# A nanobody against a bacterial SRPBCC domain-containing protein

The starting design was a nanobody that met its target, a bacterial SRPBCC domain-containing protein, with all three CDR loops and part of its framework. All structures and outcomes here were computed, and none was measured in an experiment.

Target: MDTSTIPGFGLGVRSLVKTMEVAALPDDVWAAWTSNEGITSWWGPAAVNIELRIGGAYEILFSLDPPEGERGSEGCRVLAYVPGESLSFTWNAPPHLPLRSSNTWVVLSFDDAGSGRTAVRLVHTGFLDGPDWDDYMAYFDSAWGYVLDLLRDHWS

Starting nanobody: QVQLQESGGGLVQAGGSLRLTCALSERVSDDYVMGWFRQPPGKEREFVASLKLINDLTHYTDSVKGRFTISRDNAENTLYLQMNSLKTEDTAVYYCAANRYGYFVIEGDYDYWGQGTQVTVSS

Numbering is sequential along each chain and follows no antibody scheme. In CDR3, F104 sat among target W43, F62, Y139, F140, A143 and V147, while Y103 lay against neighbouring target loops. V105, I106 and D109 followed the target helix carrying Y139 and Y146. Farther along that helix, H59 of CDR2 rested on the surface, and framework D62 and K65 formed salt bridges with target R152 and D153. D31 of CDR1 met the target loop at S63.

1. The first design carried V105A, shortening a CDR3 valine that rested against target Y146. The change was predicted to strengthen binding and entered the parent sequence, the running best on which each new design was built. Alanine still touched Y146, and binder F104 now reached it too, so the smaller side chain probably let the loop settle against the helix.

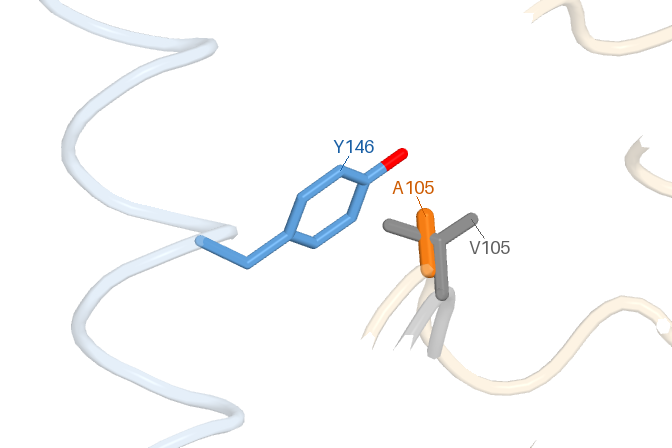
V105A beside target Y146, with the old side chain in gray, the new one in orange and target residues in blue. Only one of the repeated predictions is pictured each time, with dashes for its possible hydrogen bonds; the text goes by what most predictions agree on, which may be fewer bonds.

2. I54L rearranged the branching of a CDR2 side chain touching target A46. The design scored above the parent sequence and replaced it. Leucine kept the same partner, while binder Y103 regained contact with target G72. Leucine's shape may have fitted more easily, but the local contacts did not explain the gain.

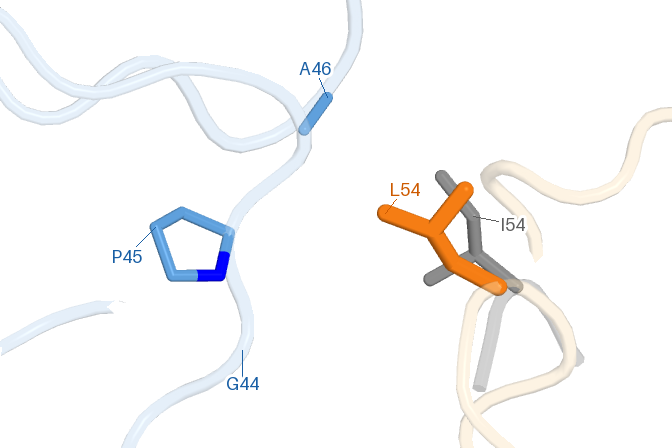
I54L beside target G44, P45 and A46.

3. Y103K replaced the CDR3 ring that lay against target F62, R71, G72, P94 and P95 and hydrogen-bonded to the backbone of E70 and G72. The predicted effect was negative, and tyrosine stayed. Lysine only grazed target F62, H96 and Y139. A flexible, charged chain was probably a poor cover for the nonpolar surface around F62.

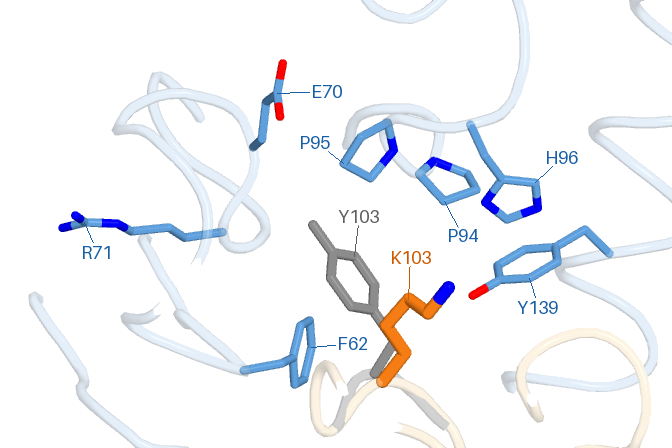
Y103K with target F62, E70, R71, P94, P95, H96 and Y139.

4. K52N+F104I altered a CDR2 lysine bonded to the backbone of target W43 and G44, and the CDR3 phenylalanine seated in the target's aromatic pocket. The modelled interface deteriorated sharply, and both changes were dropped. N52 kept the bond to G44, but I104 reached only target A143 and Y146. An underfilled pocket was a likely cause, although neither change was tried alone.

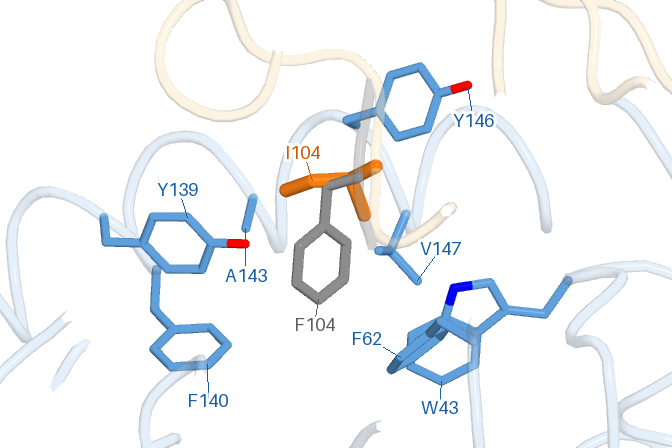
F104I among target W43, F62, Y139, F140, A143, Y146 and V147.

5. L57F enlarged a CDR2 leucine that only brushed target W42 and W43. By the model, this design was more likely to bind, and it became the parent sequence. The ring lay against both tryptophans, G44 and L150 of the target, and binder N55 gained a hydrogen bond to the G44 backbone. Phenylalanine apparently spanned a hydrophobic patch that leucine could hardly reach.

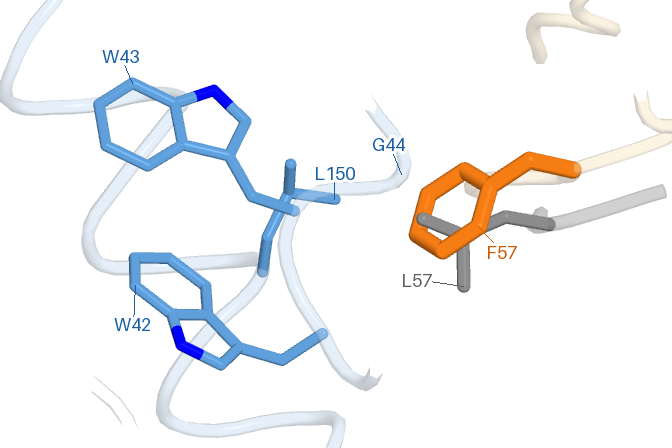
L57F with target W42, W43, G44 and L150.

6. Y101R changed a CDR3 residue whose ring leaned on target P66 and whose backbone bonded to target S63. The design scored about level with the parent sequence and was not kept. Arginine preserved the backbone bond and moved its side chain to target H96, seemingly trading one contact for another of similar worth.

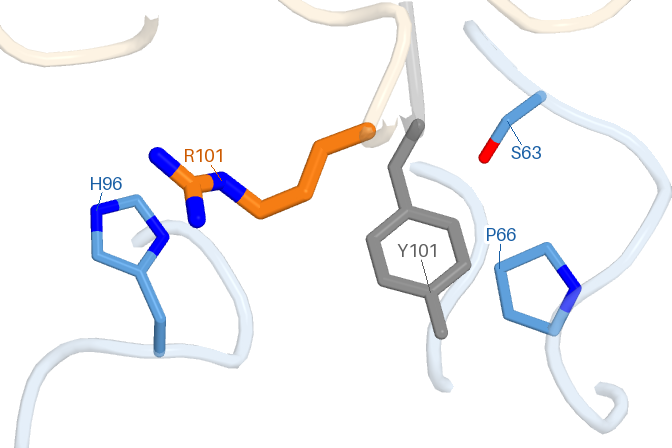
Y101R with target S63, P66 and H96.

7. D30S+Y101R again replaced the tyrosine next to target P66, along with a CDR1 aspartate that had no lasting target contact. Predicted binding was essentially unchanged, so the parent sequence stood. S30 found no partner, while R101 both touched and hydrogen-bonded to target H96. That bond may have done little more than replace bonds to water.

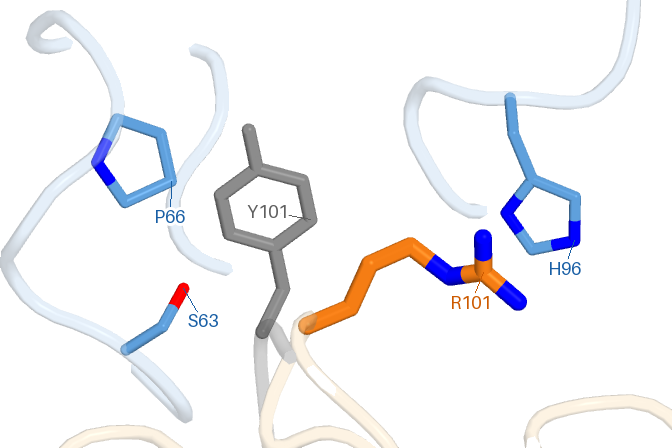
The Y101R change of D30S+Y101R, with target S63, P66 and H96.

8. A105R put a long, charged side chain in place of the alanine against target Y146. It was predicted to weaken binding greatly and was discarded. Arginine touched Y146 and bonded to the target G44 backbone, but binder F104 lost Y146 and binder F57 lost target L150. Its bulk probably disturbed hydrophobic packing worth more than the new bond.

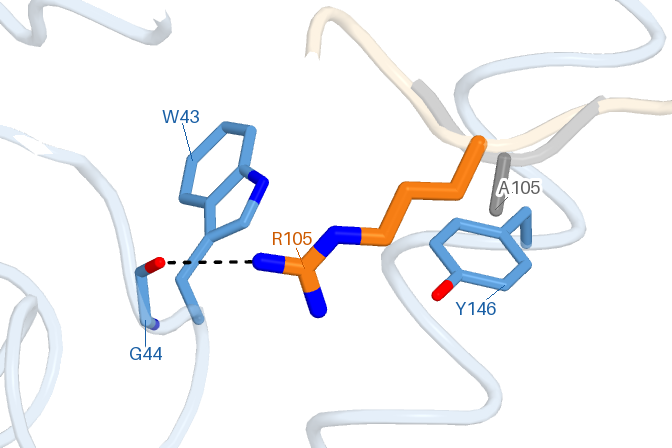
A105R with target W43, G44 and Y146.

9. Y103S swapped the ring spanning target F62, R71, G72, P94 and P95 for a small polar group. The design scored below the parent sequence and was set aside. Serine made only glancing contact with target F62 and Y139, and binder H59 lost a hydrogen bond to target D153. Like lysine, serine probably left F62 poorly covered.

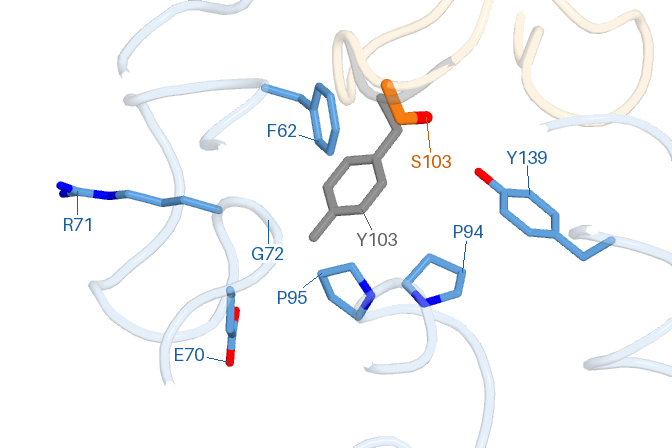
Y103S with target F62, R71, G72, P94, P95 and Y139.

10. D31V+H59V replaced two polar residues. D31 in CDR1 lay along target S63 to D65, bonding to the backbone despite the like charge of D65; H59 in CDR2 touched target Y146, D149 and L150 and bonded to D153. The predicted effect was strongly negative, and neither change was kept. V31 had no stable contact, V59 retained only Y146 and L150, and binder S29 lost its bond to D65. Lost hydrogen bonding was a plausible cause, though the two sites could not be separated.

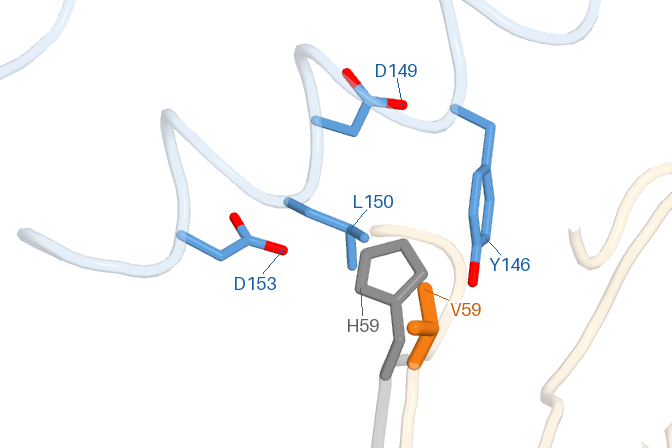
H59V with target Y146, D149, L150 and D153.

11. I106Y introduced a ring where a CDR3 isoleucine sat against target Y139, S142, A143 and Y146. The modelled interface deteriorated, and isoleucine stayed. Tyrosine had the same partners, but despite some gains elsewhere, binder F57 lost target L150, binder H59 lost target D149, and the salt bridge to target R152 broke. The larger residue may have shifted the nanobody on the helix.

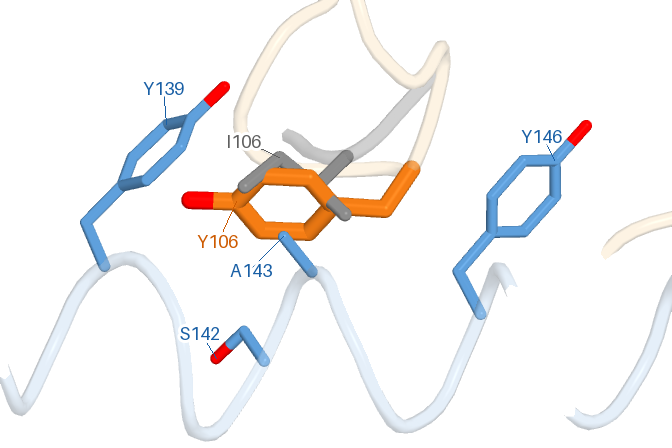
I106Y against target Y139, S142, A143 and Y146.

12. D30S, on its own, changed the CDR1 aspartate that lacked a regular target partner. The predicted effect was neutral, and the parent sequence was retained. Serine made no lasting contact either, suggesting that the charge here mattered little.

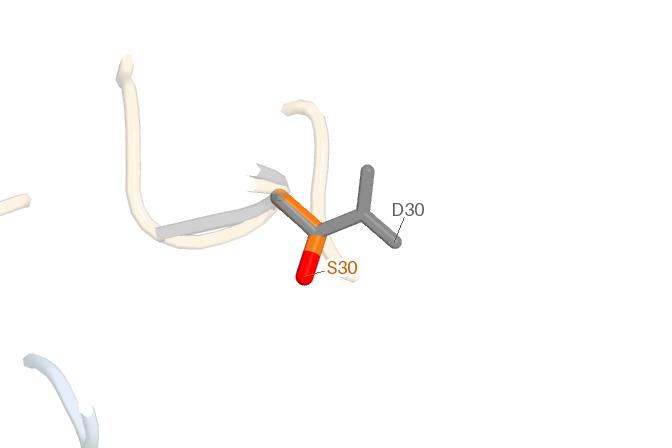
D30S, with no target residue near enough to be drawn.

13. D109G removed a CDR3 side chain that touched and hydrogen-bonded to target Y139. The model rated this design far less likely to bind, and it was dropped. Glycine had no persistent contact, and a regained bond from binder D31 to target S63 did not compensate. The aspartate probably secured Y139 at the pocket's edge; glycine may also have loosened the loop.

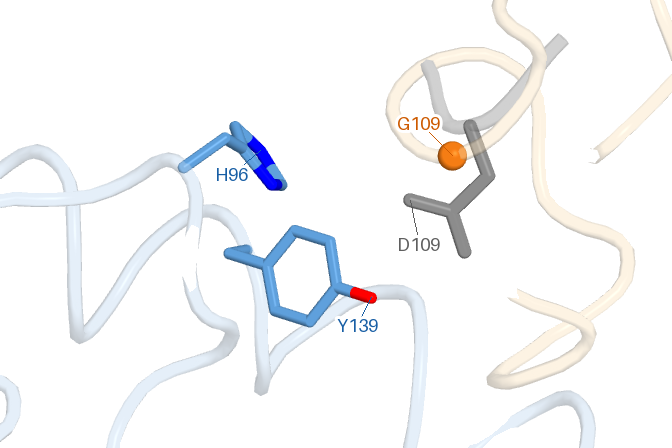
D109G with target H96 and Y139.

14. Y101R+Y110F changed two CDR3 tyrosines, the first beside target P66 and the second without a consistent target contact. The modelled interface improved, and both changes entered the parent sequence. R101 again bonded to target S63 and H96, while F110 remained out of contact. Since Y101R alone had been neutral, Y110F seemed to make the difference, by itself or together with arginine. The contacts did not show how.

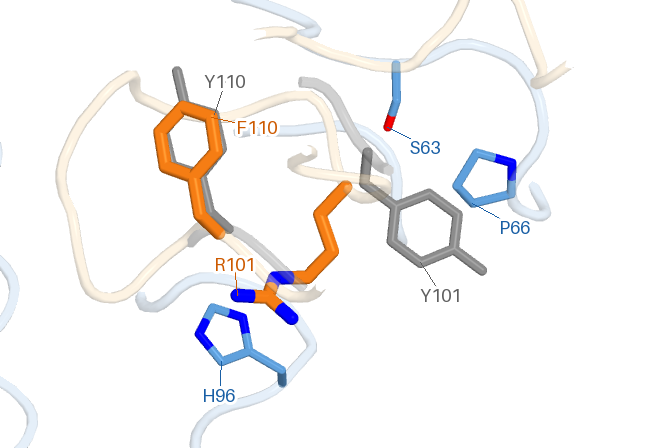
Y101R+Y110F with target S63, P66 and H96.

15. L54Y enlarged the CDR2 leucine that now touched target A46 and L64. The change was predicted to weaken binding and was not adopted. Tyrosine kept both partners, but binder K52 switched its hydrogen bond from the target F62 backbone to that of G44, and binder F57 lost target W43. The ring may have crowded its CDR2 neighbours.

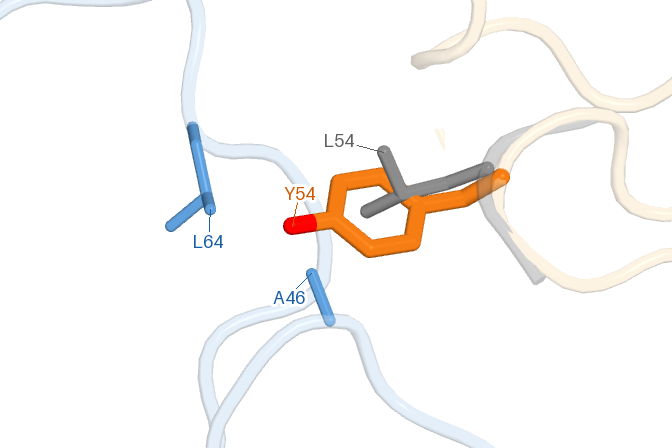
L54Y with target A46 and L64.

16. R101Y+A105P reverted the arginine bonded to target H96 and replaced the alanine against target Y146. The design scored below the parent sequence, which stayed in place. Y101 returned to target P66 and P105 still touched Y146, but binder F57 lost target W42, W43 and G44. Proline's rigid ring may have altered how the loops sat, though the reversion could also have contributed.

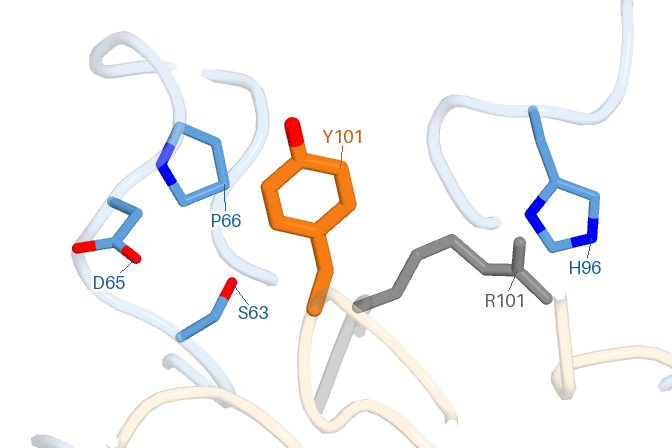
R101Y with target S63, D65, P66 and H96.

17. Y103L put an aliphatic side chain in place of the ring that touched target F62, R71, P94 and P95 and bonded to the G72 backbone. Predicted binding stayed about the same, and tyrosine was retained. Leucine kept only the F62 contact. Because lysine and serine had both largely lost it, hydrophobic cover of F62 appeared to be this position's main contribution.

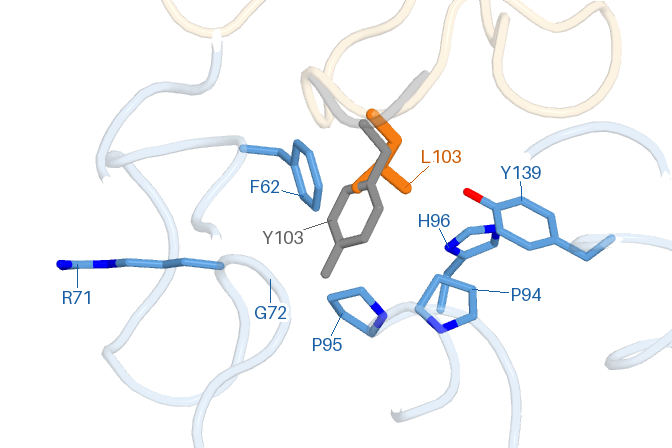
Y103L with target F62, R71, G72, P94 and P95.

18. F57L+I106L changed the CDR2 ring lying on target W42, W43, G44 and L150, and the CDR3 isoleucine on target Y139, S142, A143 and Y146. The design scored far below the parent sequence and was discarded. L57 only skimmed its patch, L106 lost Y146, and CDR1 lost hydrogen bonds to target D65. Design 5 suggested that removing the ring was costly, but the share due to I106L remained unknown.

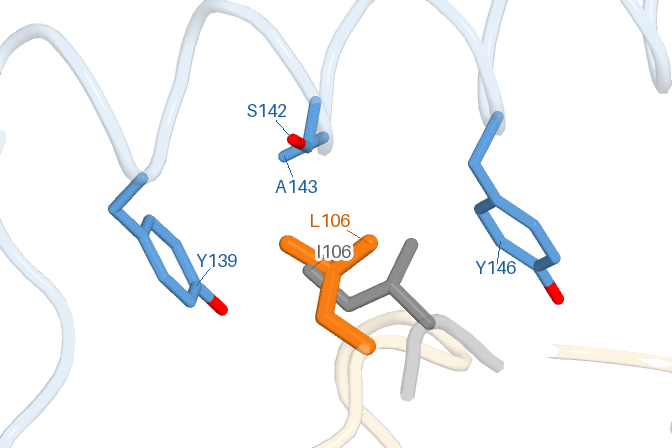
I106L against target Y139, S142, A143 and Y146.

The best overall was design 14, carrying I54L+L57F+Y101R+V105A+Y110F. It scored far above the starting nanobody, and its interface was predicted with confidence.

Final nanobody: QVQLQESGGGLVQAGGSLRLTCALSERVSDDYVMGWFRQPPGKEREFVASLKLLNDFTHYTDSVKGRFTISRDNAENTLYLQMNSLKTEDTAVYYCAANRRGYFAIEGDFDYWGQGTQVTVSS

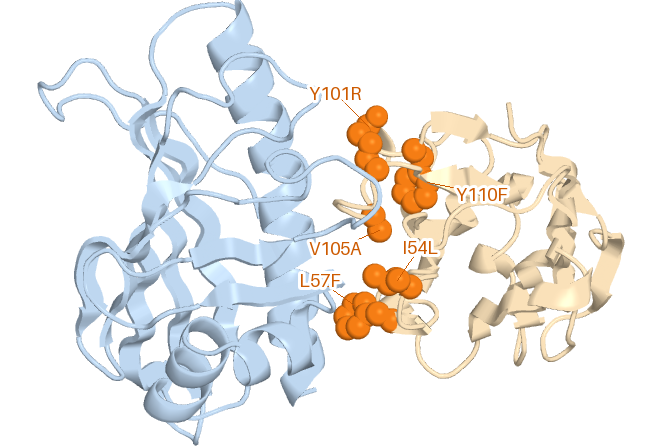
The final complex, with the target in pale blue, the nanobody in pale orange and side chains that differ from the start as orange spheres.

Against this target, the predictions favored a closely fitted hydrophobic centre. On the binder, that meant F104 in the aromatic pocket, F57 over target W42 and W43, and tyrosine or leucine at 103 covering target F62. Beside these, they favored modest side chains: alanine at 105, isoleucine at 106 and leucine at 54. Around the edge, they favored keeping D109 bonded to target Y139 and, on joint evidence only, the polar D31 and H59. R101 helped only in company with F110, and position 30 accepted aspartate or serine equally. The changes to avoid, by the model, were added bulk at 54, 105 or 106, lysine or serine at 103, and loss of the side chain at 109 or the ring at 57, and probably the ring at 104.